# Designing a minibinder for a Roadblock/LAMTOR2 domain

The target is an archaeal Roadblock/LAMTOR2 domain-containing protein.

Target sequence: MQPTPQGSVDQLVELLREMQANNAEITAGSIVSVQGLPIASQLPRTSNEGIVSAMAAALLSVSMRACEELQRGTMRRLIVEGDAGVFVCQYAGEHAILTILATAEAKMGMLHLDMAKACKNIEKILG

Starting binder: SETFAEKVVELAKKYGFTIEFTGEDGTPSATIVLRKKKDGSGNLKKLFEALEELADEDLKELLS

A model of the two together, with the target as the first chain:
């Protein structure tokens, strides 16, 4: 059991706000535990934080197992591409998941660089 | 029985997605890409629900 201190939650929310400020194609962000519990989010009012958190954790867990079985290395990232945009989940250390929603116009190379930097910062904040 | 990875691939296809597993030598990371088929058959909500059920069944087997 590892409850997130309130000051860390504030730092994580600010991190998500900064990501959106620096990349207009990012429409939402969430940081969740690997158990599927929300830690911090910047979601539109129409989004359900609980559903996003559960989906991210389950999808990554299933995907990690599939990658391990197929001997494709340690899985760190899941990308779901739809008609209207992209949903990316990425492990930030062993205990947290960064989830980003972006428009279909997002430049994936830039998004991946932004997420890699964010995941390192998340890992530092959460320890 | 059928492997876990085979079940994941079958569910993705069933619910209208293609699935790609990528990895590179020299890095310990891999990426999974699910792409909604352009024919409009993709249903992410149903895929998510099916994968969630698959994960729950696997957990029960480990605990028994």
């Amino acid at each position: 059991m590892q409850p997130t201190p309130q000051g860390s939650v504030d730092q994580l929310v600010e991190l998500l706000r900064e990501m959106q400020a620096n990349n207009a194609e990012i429409t939402a962000g969430s940081i969740v535990s690997v158990q599927g519990l929300p830690i911090a989010s910047q979601l539109p009012r129409t989004s359900n934080e609980g559903i996003v958190s559960a989906m991210a954790a389950a999808l990554l867990s299933v995907s990690m197992r599939a990658c391990e079985e197929l001997q494709r290395g340690t899985m760190r990232r899941l990308i779901v591409e739809g008609d209207a945009g992209v949903f990316v989940c990425q492990y930030a250390g062993e205990h947290a998941i960064l989830t980003i929603l972006a428009t279909a116009e997002a430049k994936m190379g830039m998004l991946h660089l932004d997420m890699a930097k964010a995941c390192k910062n998340i890992e530092k904040i959460l320890g | 029985s059928e492997t876990f990875a085979e079940k994941v691939v079958e569910l993705a296809k069933k619910y209208g997605f293609t699935i790609e597993f990528t990895g590179e030598d020299g890095t310990p990371s891999a990426t999974i890409v699910l792409r909604k088929k352009k024919d409009g058959s993709g249903n992410l909500k149903k895929l998510f629900e099916a994968l969630e059920e698959l994960a729950d069944e696997d957990l029960k087997e480990l605990l028994s």

Every structure and outcome here reflects how a prediction model sees the interface, and none comes from the lab.

## Ala30Asp

Q: What does Ala30Asp do in the binder's second strand?

A: It scores level with the baseline, our starting design. Alanine rests against target Arg72, while aspartate forms a salt bridge with target Arg76. Binder Phe21 also loses contacts, so gains and losses may cancel. Alanine stays.

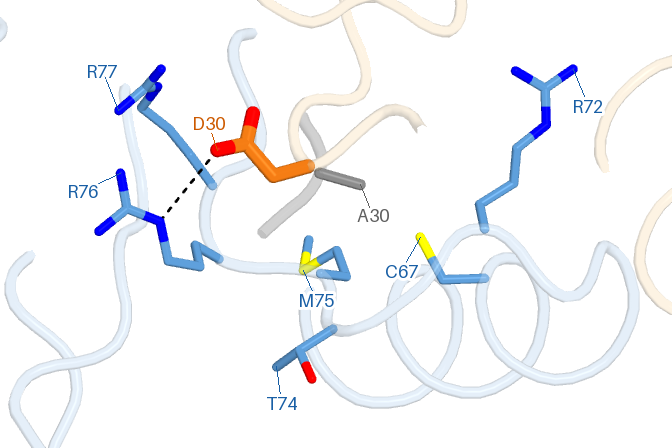
Ala30Asp near target Arg72 and Arg76, with the old side chain gray, the new one orange and the target blue. The close-ups each come from a single predicted structure, whose polar contacts are dashed; the text counts only contacts that most of the models share.

## Phe21Val, Phe48Arg and Leu51Phe

Q: Suppose we combine Phe21Val in the first strand with Phe48Arg and Leu51Phe in the second helix?

A: The candidate roughly ties the baseline and is set aside. Val21 gives up target Ala66, Cys67 and Leu70, and Arg48 loses target Ala54. The larger Phe51 adds target Leu59 to its Val62 contact, perhaps compensating.

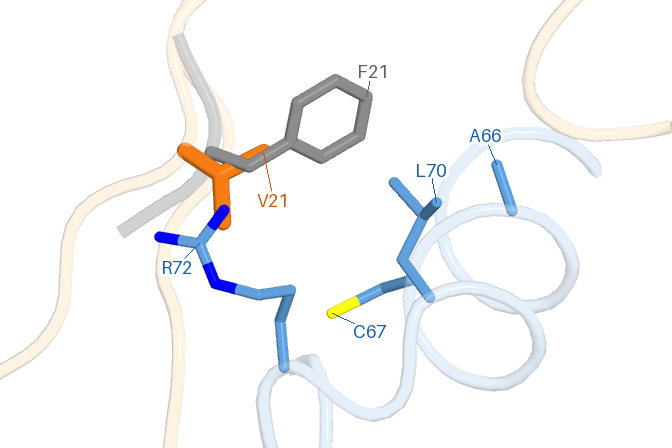
Phe21Val beside target Ala66, Cys67, Leu70 and Arg72.

## Leu44Glu

Q: How does Leu44Glu fare in the second helix?

A: It scores above the baseline and replaces it. Leucine lies against target Val80, whereas glutamate finds no lasting partner. Binder Phe48 now reaches Val80, and binder Asp25 gains a backbone hydrogen bond with target Gln71, so any benefit seems indirect.

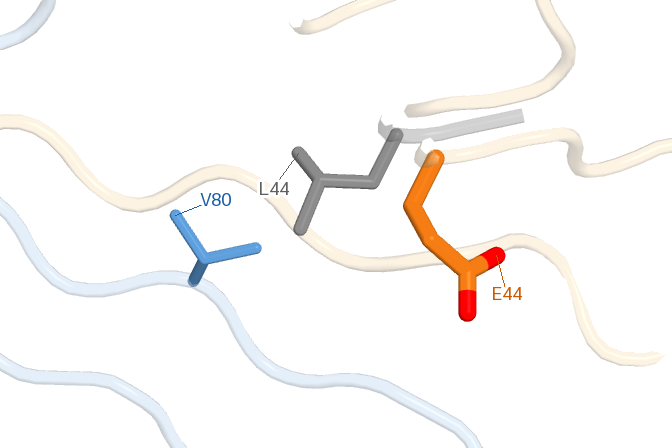
Leu44Glu beside target Val80.

## Phe21Lys, Glu24Gln and Thr27Asn

Q: What about Phe21Lys, with Glu24Gln and Thr27Asn in the following loop?

A: This scores far below the baseline, with no reliable placement on the target. Glu24 and Thr27 only graze the target, but Phe21 covers its Ala66, Leu70 and Arg72. Putting a positive charge there is a plausible culprit, though it is not tested alone.

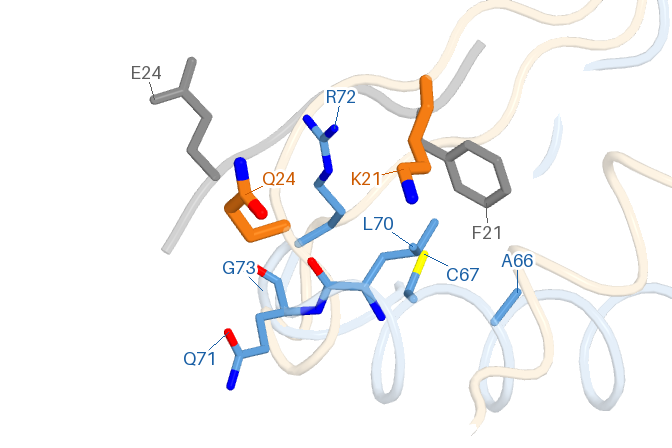
Phe21Lys and Glu24Gln laid onto the earlier pose, near target Ala66, Leu70, Gln71 and Arg72.

## Ile32Leu

Q: Does Ile32Leu matter in the second strand?

A: The candidate scores about even, so isoleucine stays. Leucine loses target Cys67 and Met75 but keeps Ser63, Leu78 and the backbone bonds to Arg77 and Ile79. Preserving the strand pairing may be enough.

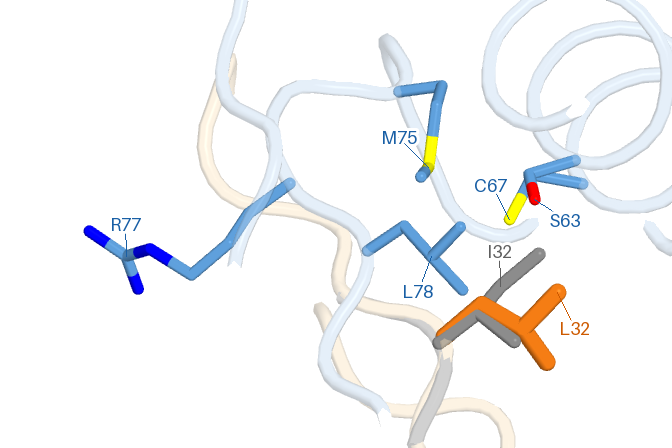
Ile32Leu among target Ser63, Cys67, Met75 and Leu78.

## Phe21Ile

Q: What happens with Phe21Ile alone?

A: It scores below the baseline. The ring lies across target Ala66, Leu70 and Arg72, while isoleucine merely brushes Cys67 and Leu70. Reach probably matters, and the earlier tie with Val21 may owe something to its companion changes.

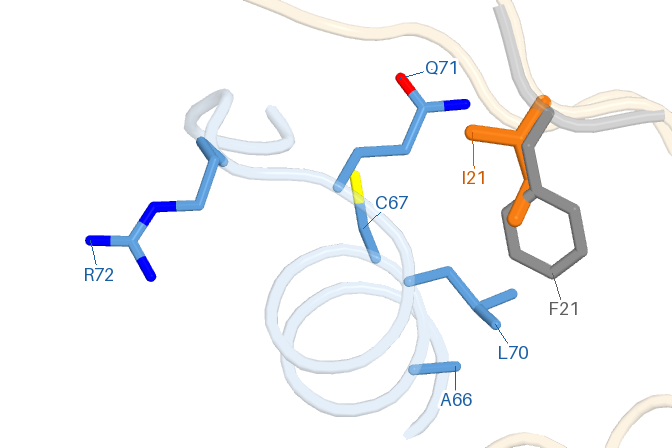
Phe21Ile near target Ala66, Cys67, Leu70 and Arg72.

## Leu51Arg

Q: And Leu51Arg, in the second helix?

A: The score falls far below the baseline, and the model cannot settle on a complex. Leu51 touches target Leu59, a nonpolar neighbour that likely suits leucine or phenylalanine better than a charged group.

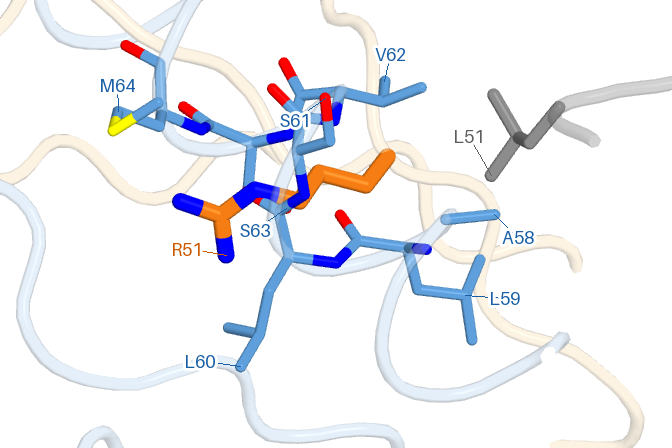
Leu51Arg laid onto the earlier pose, near target Ala58, Leu59 and Val62.

## Glu24Pro, Ile32Val and Gly40Ala

Q: Where do two loop changes, Glu24Pro and Gly40Ala, take us alongside Ile32Val?

A: The candidate scores below the baseline, with its docking uncertain. Of the original residues, only Ile32 has substantial target contacts, including Met75 and Leu78. Yet adding proline or removing glycine restricts a backbone, so any of the changes could be responsible.

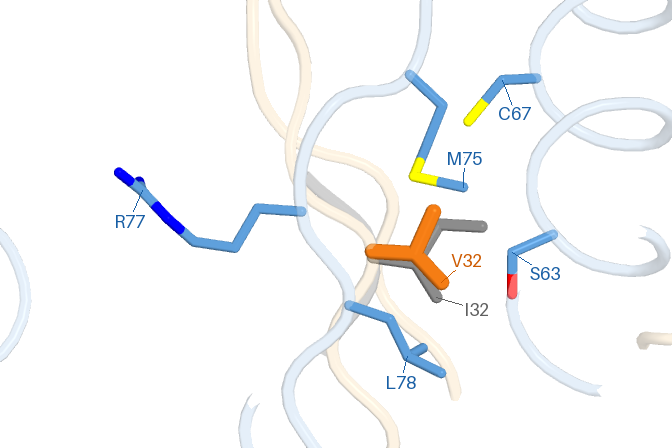
Ile32Val near target Ser63, Cys67, Met75 and Leu78.

## Lys36Pro

Q: What follows from Lys36Pro at the end of the second strand?

A: It scores below the baseline, and no dependable pose emerges. Lysine makes a backbone bond with target Glu81 and a salt bridge with Asp83. Proline has neither a backbone NH nor a charge, which probably undermines both.

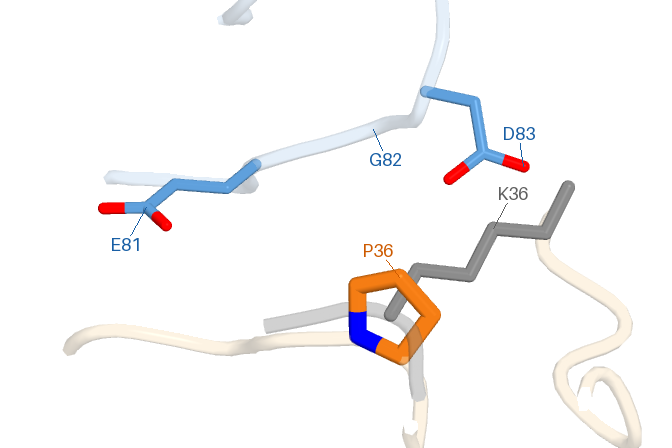
Lys36Pro beside target Glu81, Gly82 and Asp83.

## Phe21Leu, Asp25Glu and Asp58Ser

Q: How do Phe21Leu, Asp25Glu in the loop and Asp58Ser in the second helix fare together?

A: They score below the baseline, leaving the binding mode unclear. Serine cannot reproduce Asp58's salt bridge with target Arg65, leucine offers less surface than Phe21, and Asp25's fit against target Gln71 may be disturbed. We cannot separate these effects.

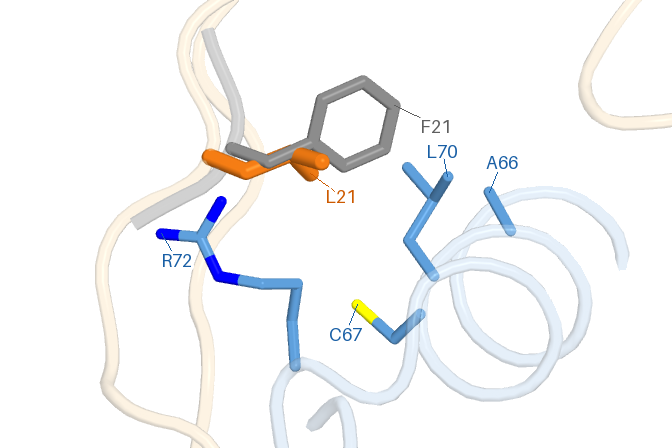
Phe21Leu near target Ala66, Cys67, Leu70 and Arg72.

## Pro28Leu, Ser29Glu and Ile32Tyr

Q: Suppose the loop takes Pro28Leu and Ser29Glu, and the strand Ile32Tyr?

A: Without a convincing pose, this candidate scores below the baseline. Pro28 skims target Thr74, and Ser29 touches Arg76. Tyrosine may be too bulky for Ile32's place between the target's helix and strand, although the loop changes could also contribute.

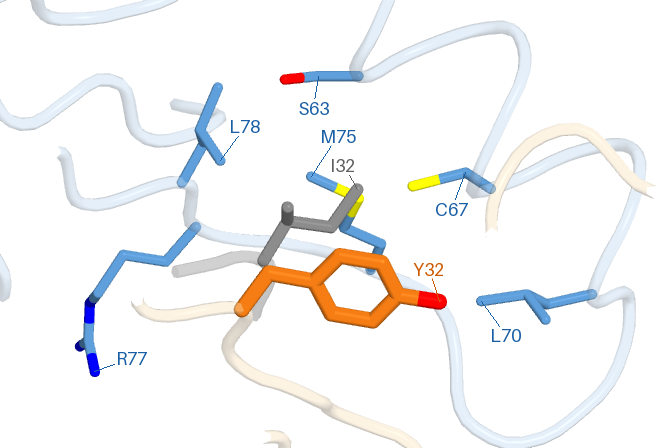
Ile32Tyr among target Ser63, Cys67, Leu70, Met75 and Leu78.

## Glu52Phe, Ala55Leu and Leu59Arg

Q: What do Glu52Phe, Ala55Leu and Leu59Arg do along the second helix?

A: The trio scores above the baseline and is carried forward. Before, binder positions 52 and 55 touch only target Ala58, and 59 has no stable contact. Now Phe52 covers target Met55, Ala58 and Leu59, Leu55 meets Ser61 and Val62, and Arg59 hydrogen-bonds to Ser61. Broader coverage of this largely nonpolar helix probably helps, but the credit belongs to the group.

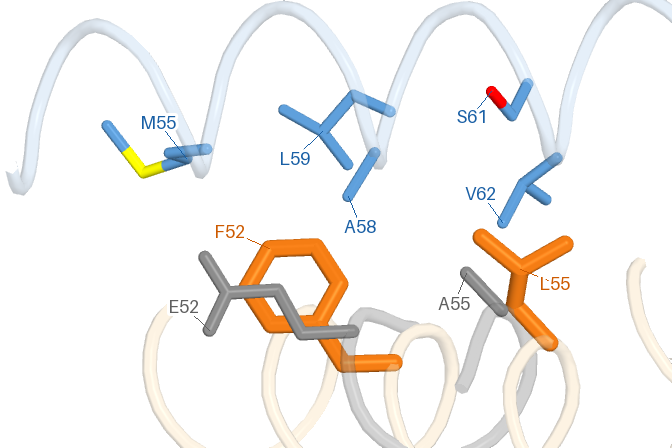
Glu52Phe and Ala55Leu against target Met55, Ala58, Leu59, Ser61 and Val62.

## Glu44Leu

Q: What if Glu44Leu now restores the original residue?

A: This scores above the baseline and takes its place. Unlike glutamate, leucine packs against target Val80, and binder Gly23 and Glu24 gain hydrogen bonds to target Arg72. The opposite change also helped, so the preference may depend on the remodelled helix.

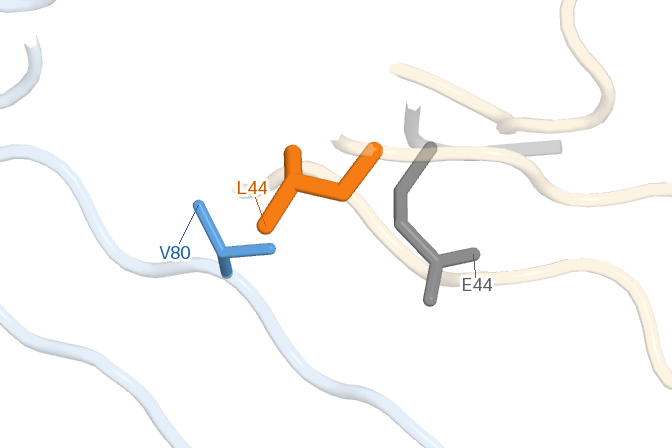
Glu44Leu beside target Val80.

## Gly23Tyr

Q: How does the loop after the first strand respond to Gly23Tyr?

A: The candidate scores far below the baseline. Tyrosine leans on target Arg72, but the hydrogen bonds to that residue from binder positions 23 and 24 vanish. Despite new contacts elsewhere, the loop may need glycine's backbone freedom.

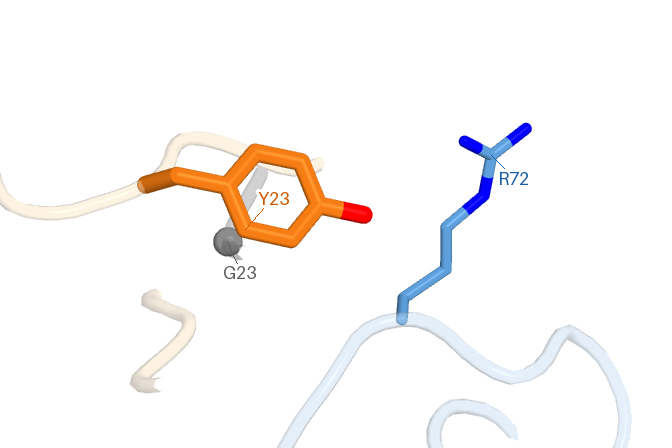
Gly23Tyr beside target Arg72.

## Thr3Asn, Ala30Thr and Val33Met

Q: What of Thr3Asn near the N-terminus, with Ala30Thr and Val33Met in the second strand?

A: Together they score far below the baseline. Position 3 still grazes target Glu69, and 33 still touches Ile79 and Glu81. Thr30 gains a hydrogen bond to target Arg72 but loses Gly73 and Met75, and binder Gly23 and Glu24 release Arg72. A displaced loop is one possible cause.

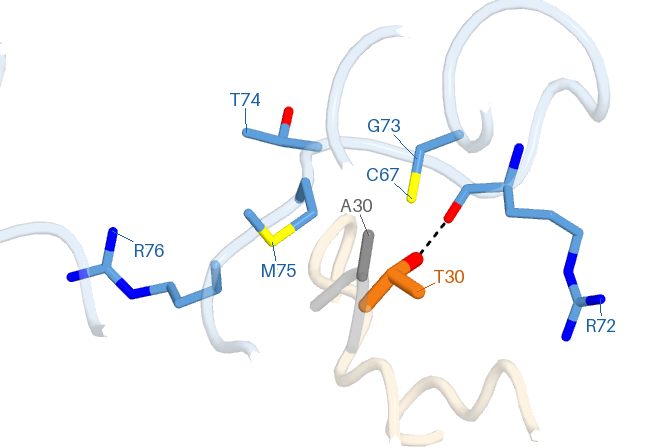
Ala30Thr near target Cys67, Arg72, Gly73 and Met75.

## Thr22Tyr, Thr27Asn and Arg35His

Q: Next, what about Thr22Tyr in the first strand, Thr27Asn in the loop and Arg35His in the second strand?

A: This combination scores far below the baseline. Position 22 remains marginal, but binder residues 27 and 29 lose their backbone bonds with target Thr74. His35 replaces a salt bridge to target Glu81 with a hydrogen bond. Either loss could matter.

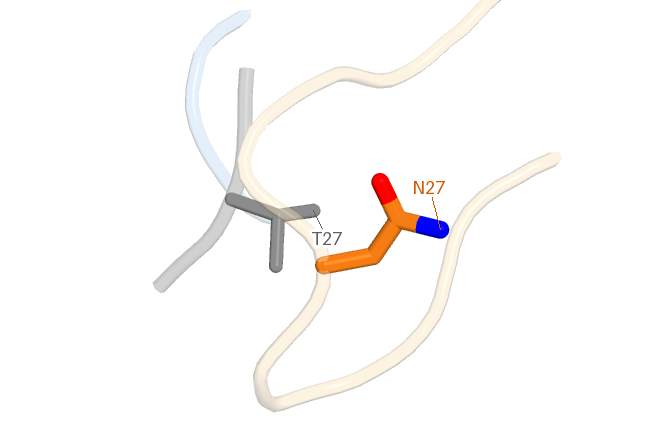
Thr27Asn, with no target residue close enough to draw.

## Leu55Pro

Q: What does Leu55Pro do within the second helix?

A: It scores far below the baseline. Leucine touches target Ala58, Ser61 and Val62, and proline holds none of them. It probably distorts the binder's helix as well.

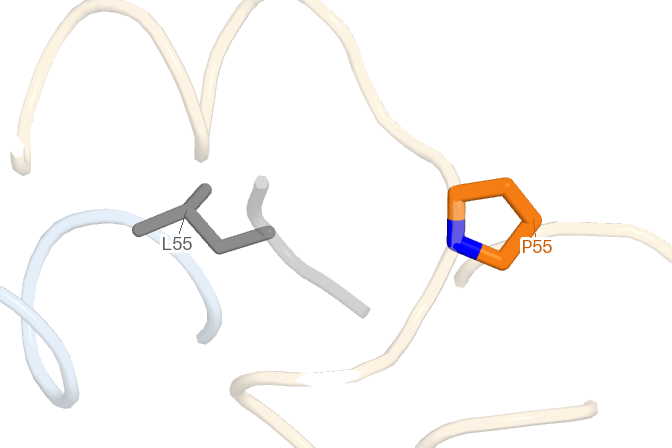
Leu55Pro, with the old binder laid onto the new pose and no target residue near enough to draw.

## Ile32Val

Q: How does Ile32Val fare by itself?

A: It scores above the baseline and is kept. Valine preserves the strand pairing and the contacts with target Ser63 and Leu78, trading Cys67 for Met75, while binder Thr3 gains a hydrogen bond to target Glu69. A smaller, strand-friendly side chain may fit more easily. Its earlier setback could reflect the accompanying changes or the different baseline.

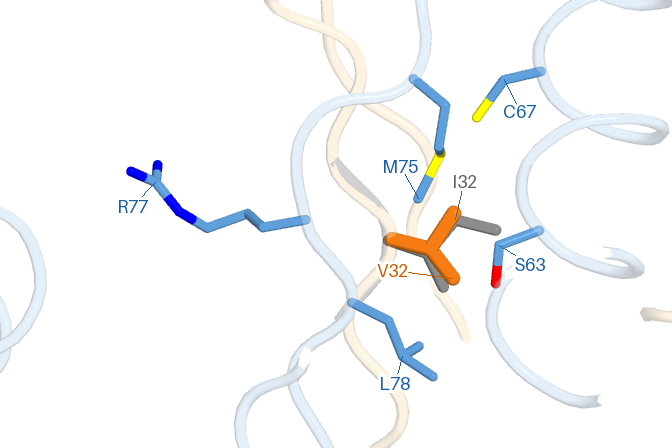
Ile32Val among target Ser63, Cys67, Met75 and Leu78.

## What this target wants

That candidate is the best overall, scoring far above the start with a confidently predicted interface. Its net changes are Ile32Val, Glu52Phe, Ala55Leu and Leu59Arg.

Final binder: SETFAEKVVELAKKYGFTIEFTGEDGTPSATVVLRKKKDGSGNLKKLFEALFELLDEDRKELLS

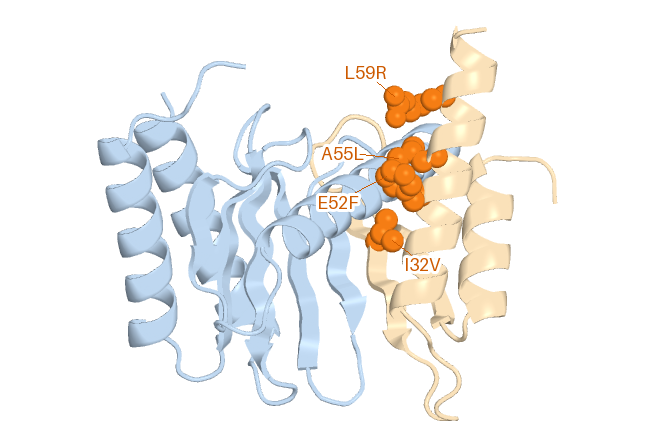
The final complex, with the target pale blue, the binder pale orange and the side chains that differ from the start as orange spheres.

The predictions favor a binder strand, residues 30 to 36, paired with the target's exposed strand through Arg77, Ile79 and Glu81. They favor a compact aliphatic residue at 32 and support keeping Arg35 and Lys36 opposite target Glu81 and Asp83.

Against the target's helix, the favored side chains are mostly hydrophobic: Phe21 on Ala66 and Leu70, Phe48 on Ala54 and Met55, and Phe4, Val8, Leu51 and Leu55 around Val62. At the edge, binder Asp58 pairs with target Arg65. Binder Leu44 covers target Val80, though its benefit appears to depend on context. Phe52 and Arg59 arrive with Leu55 but keep no firm contacts in the final model, so their roles are uncertain.

The predictions argue against proline at binder positions 36 and 55, arginine at 51, shrinking Phe21 without compensation, and a bulky residue at Gly23, whose loop follows target Gln71 to Thr74.